User: I'd like to understand what makes a nanobody suit this target, the ribosomal processing cysteine protease Prp, perhaps just one domain of it. Its sequence is MIRVTVLVDSEQHYAGIQMLGHAGLSDDHQEGQELVCAAVSALTFNMTNSVEQFTEDSFEVDQEEKSGAFHFRFTSNISSGSQLLMNSLVLGLQDIEEEYGEPYIKIRFKEV
The starting nanobody, numbered straight along the chain, is EVQLVESGGGLVQAGGSLRLSCVASGIIIENYRMAWYRQPPGNERDWVATIHEDRTYYADSVKGRFTVSRDNAKNTLYLQMNSLEPEDTATYYCWDQRNQIWGQGTLVTVSS

A model of the two together, with the target as the first chain:
């Protein structure tokens, strides 16, 4: 199961995202696990690369392949472009959660 | 300006039922993806149910017990909660995907 925590700031903007785990560790649902893992990775890397390429916003990224950990956090003011990219990421992740459910992915929101 | 106002929370015994309401203003909920989330005491905000177009989606923990619906004439989102359990104790939030806006929340307490 991929555990996703979306960080929400005092202005109700998505200030970061944290992910832990792999969808591919369950023995009975390997096809759905591979699809969910690929979809989550594609959306996450697209958001990160788009922030870097299309905005001037500063951020920190930490990734650990062994645990499947991914941590992204803005370190500057969040531009309207970055807000849209984060909203798009969260929308896509919520769509995956609704389609596949808790064995694959769970999304939580944390105020920071 | 968009506002979401939840109501209908309260104290109920296990096995009981409650109906939550979320009155929206500044948007027309008919065409929007609307959801319910809940925040158990001391925890993050978790997804409960989504309504989008003619489709409804539920977290595994509430399937068969909770029903999300809307009344477009009243611009109101509902959550019918049946067979309530102590683990359902939380503050329940209405959520608007388009504007990324939360309501103020309504507290549900399920006593054993």
């Amino acid at each position: 199961m991929i555990r996703v925590t979306v960080l929400v700031d005092s202005e109700q903007h998505y200030a970061g995202i944290q992910m832990l785990g792999h969808a591919g560790l369950s023995d009975d649902h390997q096809e759905g696990q591979e699809l969910v893992c690929a979809a989550v990775s594609a959306l996450t890397f697209n958001m990160t690369n788009s922030v870097e390429q299309f905005t001037e916003d500063s951020f920190e990224v930490d990734q650990e392949e062994k645990s499947g950990a991914f941590h992204f956090r803005f370190t500057s003011n969040i531009s309207s472009g970055s807000q849209l990219l984060m909203n798009s990421l969260v929308l896509g992740l919520q769509d995956i959660e609704e389609e596949y459910g808790e064995p694959y992915i769970k999304i939580r929101f944390k105020e920071v | 300006e968009v506002q979401l106002v939840e109501s209908g929370g309260g104290l109920v015994q296990a096995g009981g039922s409650l109906r939550l309401s979320c009155v929206a203003s500044g948007i027309i909920i008919e065409n929007y993806r609307m959801a319910w989330y809940r925040q158990p005491p001391g925890n993050e905000r978790d997804w409960v149910a989504t309504i989008h177009e003619d489709r409804t989606y539920y977290a595994d923990s509430v399937k068969g017990r909770f029903t999300v619906s809307r009344d477009n004439a009243k611009n109101t989102l509902y959550l019918q909660m049946n067979s309530l359990e102590p683990e359902d104790t939380a503050t329940y939030y209405c959520w608007d995907q388009r504007n990324q806006i939360w309501g103020q929340g309504t507290l549900v307490t399920v006593s054993s």
How does it sit?

Advisor: Its modelled interface covers two neighbouring patches of the target. One is a helical stretch from Asn87 to Glu99, rich in acid towards its end; the other is a strand from Lys106 to Glu111, where basic residues surround Phe109. Binder Arg33 forms salt bridges with target Asp95 and Glu98, and binder Thr50 hydrogen-bonds to Glu98. The third loop lies over Leu91, Gln94 and Tyr14, while framework residues Tyr37, Glu44, Arg45 and Asp46 line the strand. All of this, poses and verdicts alike, comes from computed models and their scoring, not from measurement.

User: Take R33T with T50I. Arg33 has those two salt bridges, and Thr50 both hydrogen-bonds to target Glu98 and rests against it. Is the variant predicted to bind better or worse?

Advisor: Far worse, by prediction, so the starting design stays the parent. The model finds no reliable placement, so there are no new contacts to read. A likely reason is that two uncharged side chains, one of them greasy, now face an acidic patch. The two changes can't be separated.

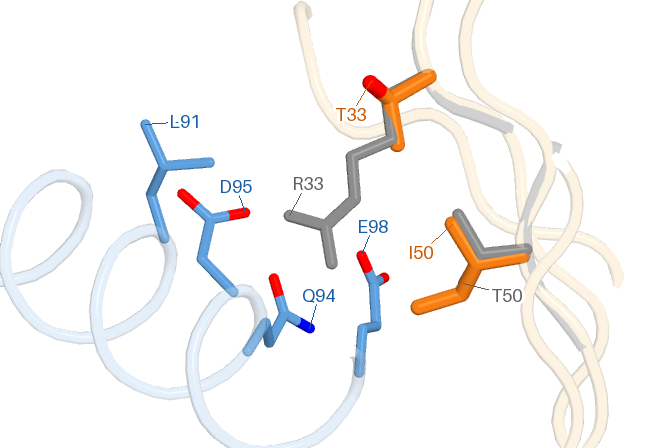
R33T and T50I laid onto the parent's pose, near target Leu91, Gln94, Asp95 and Glu98; old side chains gray, new ones orange, target residues blue. Throughout, dashed lines are the polar contacts of just the one model drawn; the discussion ignores those that don't recur across predictions.

User: Now R33A with T50W, at the same two positions and with the same contacts at stake. Were the binder to carry both, how would it fare against the parent?

Advisor: Likely much worse than the parent, which is kept. Again no trustworthy pose emerges. Alanine removes the positive charge facing Asp95 and Glu98, and tryptophan is far bulkier than threonine; either could be to blame.

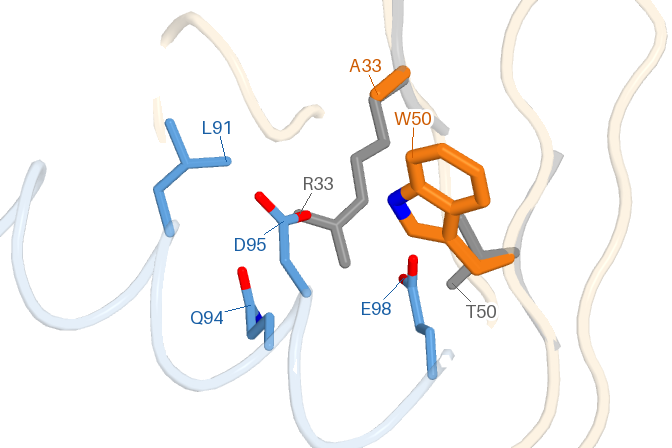
R33A and T50W laid onto the parent's pose, near target Leu91, Gln94, Asp95 and Glu98.

User: Next, Q97R in the third loop. Gln97 only lies against target Leu91. Is this variant better, worse or the same for predicted binding?

Advisor: Better, the model predicts, and Arg97 joins the parent. It still covers Leu91, now reaches Gln94 too, and forms salt bridges with Asp95 and Glu98. The gain probably comes from placing a long, positively charged side chain beside two acids.

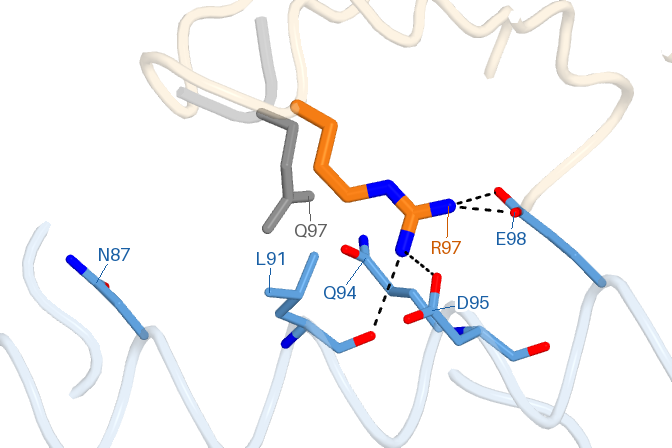
Q97R beside target Asn87, Leu91, Gln94, Asp95 and Glu98.

User: What about W95F with R97D? In the parent, Trp95 makes only slight contact with target Tyr14 and Gln94, while Arg97 has the contacts you just described. Could this pair weaken the predicted interaction?

Advisor: Yes, it is expected to weaken it, and the parent stands. Phe95 touches the same two residues just as lightly, but Asp97 now sits near target Asp95, acid against acid. The whole pose shifts: binder Gln100 gains contacts with Val90 and Gln94, but Trp47 loses its packing on Glu97 and Glu98, and Thr50 its hydrogen bond to Glu98. Charge repulsion at 97 is the likelier cause, though the pairing leaves that unproven.

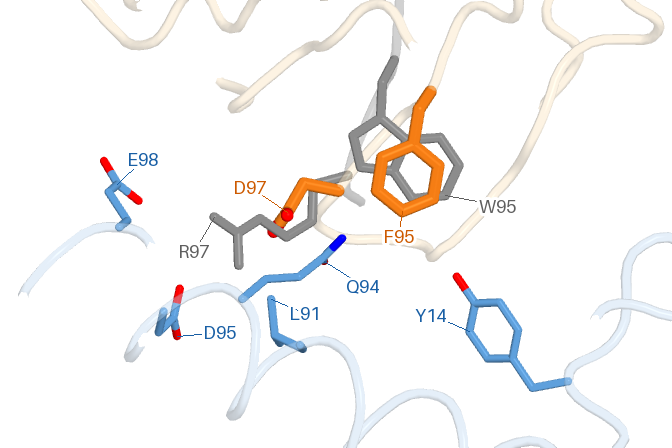
W95F and R97D near target Tyr14, Leu91, Gln94, Asp95 and Glu98.

User: Then R33K with W95E. In this parent, Arg33 bridges to target Glu98, and Trp95 is still only grazing Tyr14 and Gln94. Would the binder be predicted to bind better or worse?

Advisor: Much better, by prediction, so Lys33 and Glu95 both carry forward. Lys33 bridges to both Asp95 and Glu98, and Glu95 hydrogen-bonds to target Gln94. Arg97 also gains a hydrogen bond to Gln94, while Gln100 trades its hydrogen bond with Tyr14 for one with Asn87. A plausible reading is that position 33 keeps its positive charge while a polar side chain at 95 suits polar Gln94, but neither change can claim the gain alone.

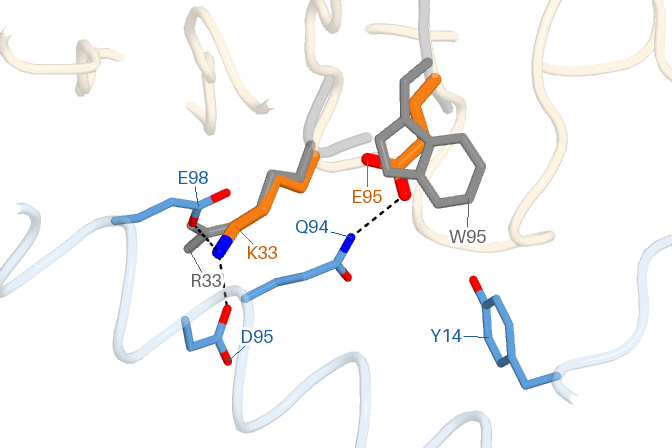
R33K and W95E near target Tyr14, Gln94, Asp95 and Glu98.

User: Next comes Y57W with E95Q. Tyr57 packs against target Glu98, and Glu95 holds that hydrogen bond to Gln94. How would this variant fare relative to the parent?

Advisor: Likely better than the parent, so Trp57 and Gln95 are adopted. Trp57 keeps the packing on Glu98 and adds a hydrogen bond to Glu99. Gln95 retains the link to Gln94, without a negative charge. Elsewhere, Gln100 now reaches Tyr14, Val90 and Gln94, having given up its hydrogen bonds to Asn87. Trp57's extra contact with an acid may help, but the two changes were made together and the credit is shared.

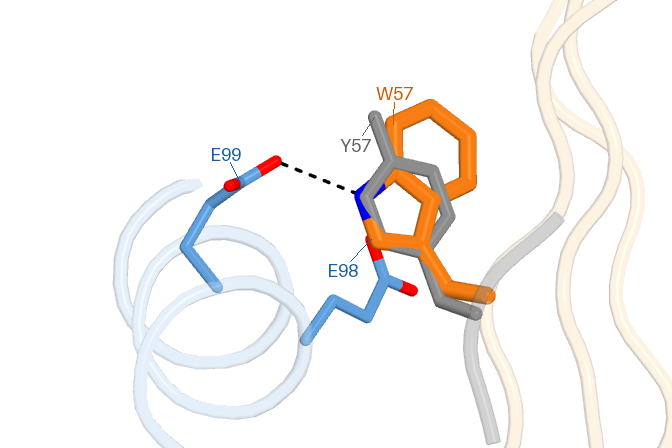
Y57W beside target Glu98 and Glu99.

User: With that parent, consider R97Y. Arg97 packs on target Leu91 and Gln94, hydrogen-bonds to Gln94, and bridges to Asp95 and Glu98. Is the variant better, worse or the same?

Advisor: About the same, according to the prediction, so Arg97 stays. Tyr97 lies over Leu91, Gln94 and Glu98 and hydrogen-bonds to Glu98, while neighbouring Gln95 picks up a hydrogen bond to Tyr14. The broad aromatic ring and its hydroxyl seem to make up for the lost charge.

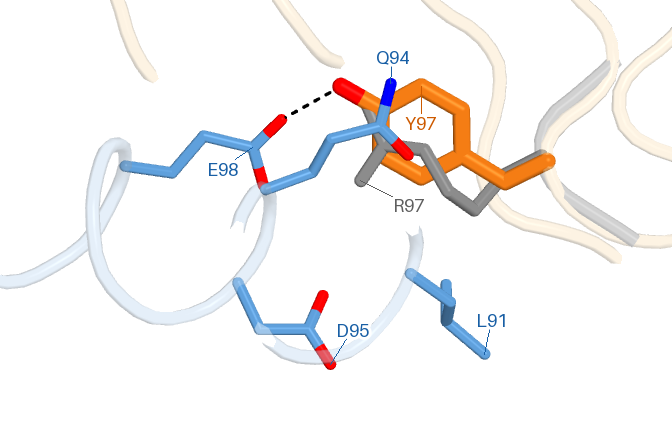
R97Y beside target Leu91, Gln94, Asp95 and Glu98.

User: And Q100N? Gln100 hydrogen-bonds to target Tyr14 and Gln94 and nestles against Tyr14, Asn87 and Val90. Could such a small change weaken the interaction?

Advisor: Yes, and by a large margin, the model suggests; Gln100 is retained. Asn100 still packs on and hydrogen-bonds to Tyr14, but loses Asn87, Val90 and Gln94. Nearby, Gln95 loses its hydrogen bond to Gln94, Arg97 its bridge to Asp95, and Trp102 its hydrogen bond to Tyr14. Asparagine has the same amide on a shorter side chain, so lost reach is the probable reason.

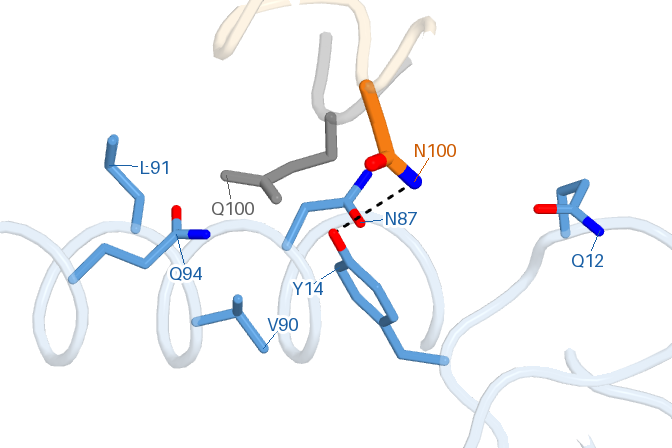
Q100N near target Gln12, Tyr14, Asn87, Val90, Leu91 and Gln94.

User: Try R55F with Q100R. Arg55 forms a salt bridge with target Glu99, and Gln100 has the contacts just listed. Is predicted binding better or worse?

Advisor: Far worse, in the model's estimate, and the parent is unchanged. Phe55 finds no lasting partner on the target. Arg100 hydrogen-bonds to Asn87 and to the backbone of Gln12 and still packs on Tyr14 and Asn87, but it loses Val90 and Gln94. Gln95 also lets go of Gln94, and Glu44 loses packing on Phe109 and Lys110. Phenylalanine cannot replace arginine's charge beside Glu99, which may explain part of the drop; how much belongs to position 100 is unknown.

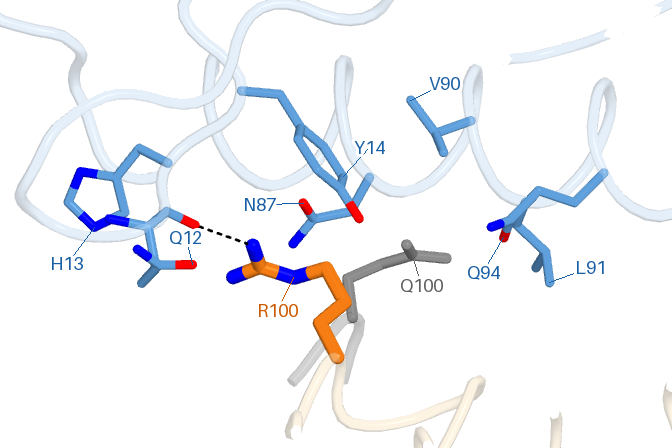
Q100R near target Gln12, His13, Tyr14, Asn87, Val90, Leu91 and Gln94.

User: Now K33L with R97N. Lys33 bridges to target Asp95 and Glu98; Arg97 bridges to the same two and also engages Leu91 and Gln94. How would the binder fare against the parent?

Advisor: Likely far worse than the parent, which remains in place. The model gives no dependable pose, so no replacement contacts can be described. Both positive charges facing Asp95 and Glu98 are gone at once, which is a reasonable explanation, though it doesn't say which loss matters more.

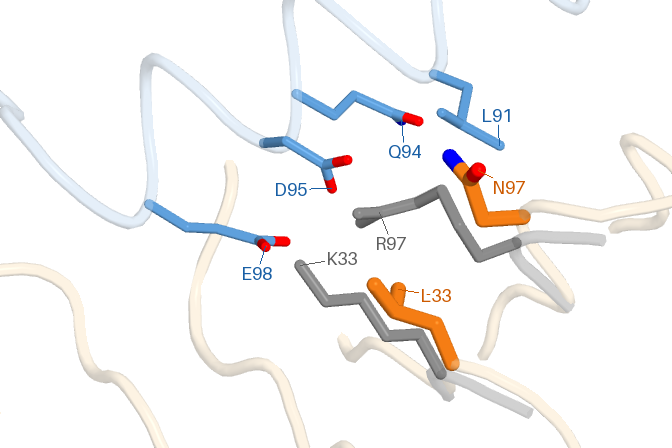
K33L and R97N laid onto the parent's pose, near target Leu91, Gln94, Asp95 and Glu98.

User: How about T50S with R97K? Thr50 hydrogen-bonds to and packs on target Glu98, and Arg97 is as before. Better, worse or the same?

Advisor: Worse, by prediction, so neither change is kept. Ser50 keeps the hydrogen bond to Glu98 but not the packing. Lys97 still covers Leu91 and Gln94 and bridges to Glu98, but loses the bridge to Asp95 and the hydrogen bond to Gln94. So the charge survives while several contacts do not; the pairing hides which loss counts more.

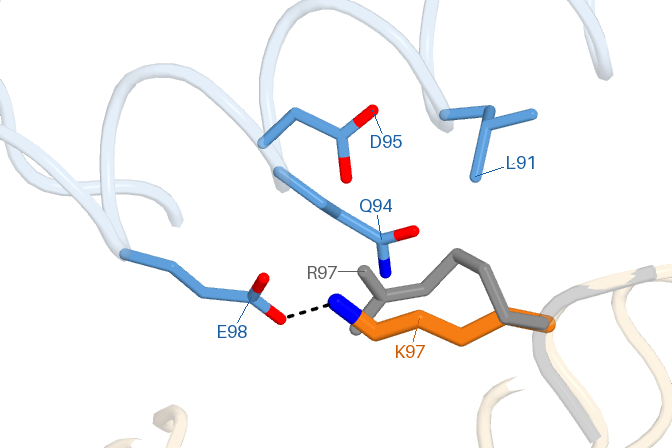
R97K beside target Leu91, Gln94, Asp95 and Glu98.

User: Take R97S with N99H. Arg97 has its full set of contacts, while Asn99 only brushes target Asn87. Could this weaken the predicted interaction?

Advisor: Yes, it probably does, and the parent holds. Ser97 makes only faint contact with Leu91 and Gln94, and His99 touches Asn87 as lightly as asparagine did. Gln95 gains a hydrogen bond to Tyr14, evidently not enough to compensate. Serine is small and uncharged, so the lost reach and charge at 97 look like the main problem.

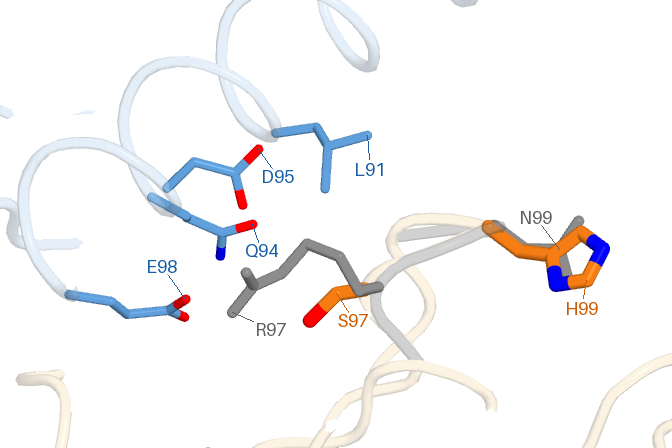
R97S and N99H near target Leu91, Gln94, Asp95 and Glu98.

User: What if R97S is made alone, giving up the same Arg97 contacts? Would the binder be expected to bind better or worse?

Advisor: Worse again, the prediction says, so Arg97 stays. The contacts at 97 shrink just as before, and Gln95 makes the same new hydrogen bond to Tyr14. This isolates the serine change: it is enough to lower predicted binding without any help from His99.

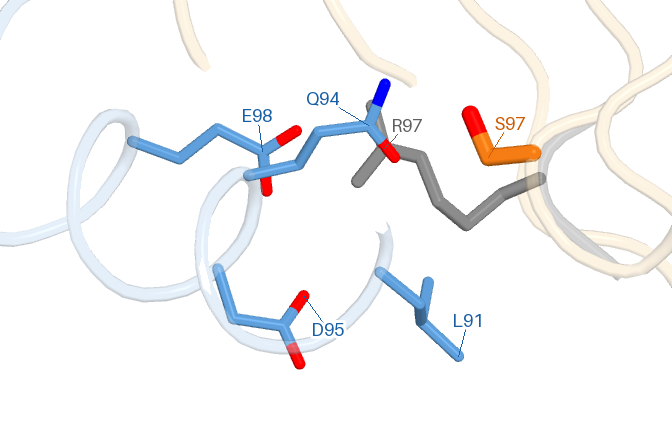
R97S beside target Leu91, Gln94, Asp95 and Glu98.

User: Consider K33Y with W57N. Lys33 bridges to target Asp95 and Glu98; Trp57 packs on Glu98 and hydrogen-bonds to Glu99. How would this variant compare with the parent?

Advisor: Likely worse than the parent, which is kept. Tyr33 packs on and hydrogen-bonds to Glu98 but has no link to Asp95, and Asn57 has no stable contact with the target. Trp47 also loses its packing on Glu97 and Glu98. The missing charge at 33 and the smaller side chain at 57 could both contribute.

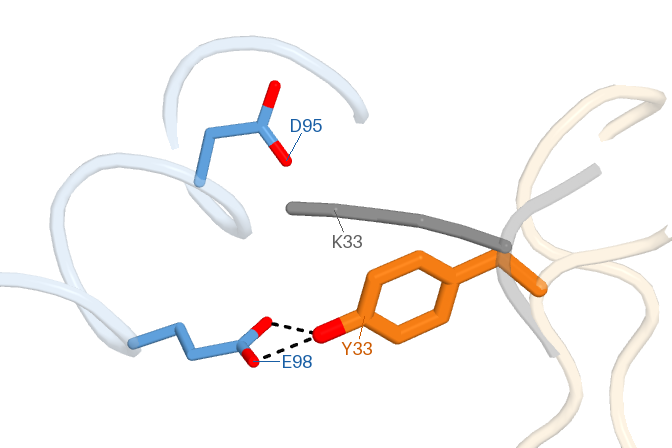
K33Y beside target Asp95 and Glu98.

User: And R97N by itself, again replacing Arg97's packing, hydrogen bond and two salt bridges? Better, worse or the same?

Advisor: Far worse, as modelled, so the parent is unchanged. Asn97 keeps a hydrogen bond to Gln94 but loses the rest. Arg55 and Trp57 also lose their links to Glu99. The missing charge and length are a likely cause, but the contacts at 97 don't explain why asparagine fares worse than serine.

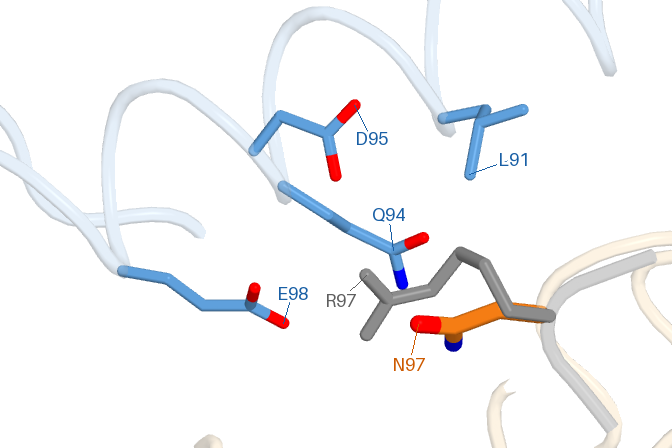
R97N beside target Leu91, Gln94, Asp95 and Glu98.

User: Then T50S with R97A. Thr50 hydrogen-bonds to and packs on target Glu98, and Arg97 has the same contacts as before. Could this pair weaken binding?

Advisor: Yes, severely, by prediction, and neither change is adopted. Ser50 keeps only the hydrogen bond to Glu98, while Ala97 barely meets Leu91 and Gln94. Alanine offers neither charge nor reach, which probably accounts for much of the loss, though Ser50 may add to it.

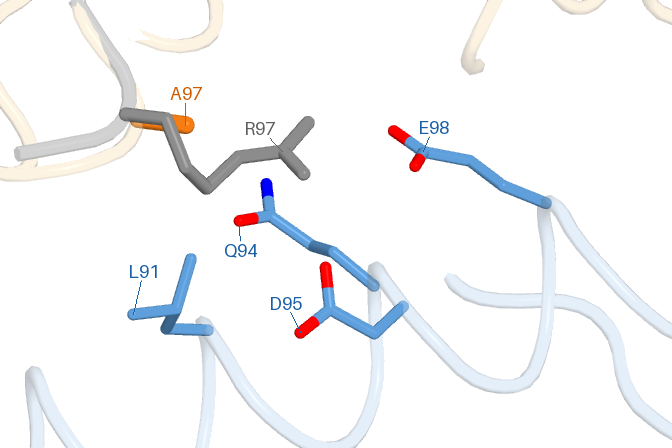
R97A beside target Leu91, Gln94, Asp95 and Glu98.

User: That completes the set. Which design comes out on top, and what does it carry?

Advisor: The parent that emerged from Y57W with E95Q is the overall best, and it is predicted to bind far better than the start. It differs by R33K, Y57W, W95Q and Q97R, and its sequence is EVQLVESGGGLVQAGGSLRLSCVASGIIIENYKMAWYRQPPGNERDWVATIHEDRTWYADSVKGRFTVSRDNAKNTLYLQMNSLEPEDTATYYCQDRRNQIWGQGTLVTVSS

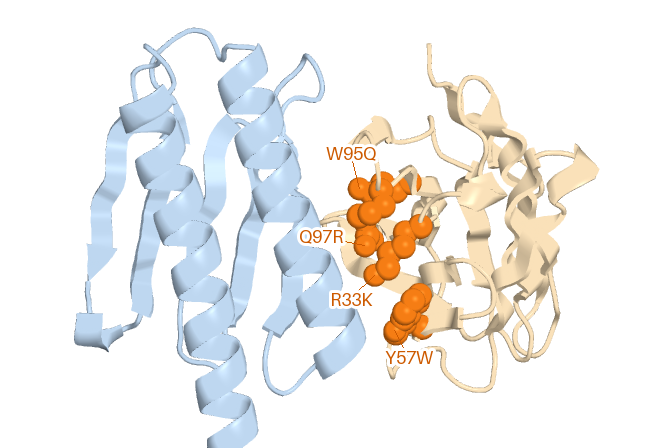
The whole final complex, target pale blue and binder pale orange, with the side chains that differ from the start as orange spheres.

User: So what does this target want from a binder?

Advisor: The predictions favor positive charge facing the acidic end of the helix. At binder position 97, a long arginine that reaches Leu91, Gln94, Asp95 and Glu98 does well, and tyrosine matches it. Aspartate, serine, asparagine and alanine all appear in weaker variants, with serine and asparagine shown to hurt on their own. Lysine also appears in a weaker one, but alongside a second change.

At 33, lysine or arginine fits beside Asp95 and Glu98; every variant with an uncharged residue there fares worse, though always with a partner change. At 50, threonine is the safe choice, since isoleucine, tryptophan and serine occur only in losing pairs. At 57, tryptophan looks favorable near Glu98 and Glu99, and at 55 arginine's bridge to Glu99 seems worth keeping; neither was tested alone.

At 95, a polar residue that can hydrogen-bond to Gln94 is favored, with glutamine in the best design. At 100, keep glutamine: its reach across Tyr14, Asn87, Val90 and Gln94 matters, and shortening it by even one carbon is predicted to be costly. Framework residues Tyr37, Glu44, Arg45 and Asp46 hold the strand around Phe109 and were never varied, so leaving them alone is the cautious course. Above all, avoid placing acid beside Asp95, or small side chains where long ones span the helix.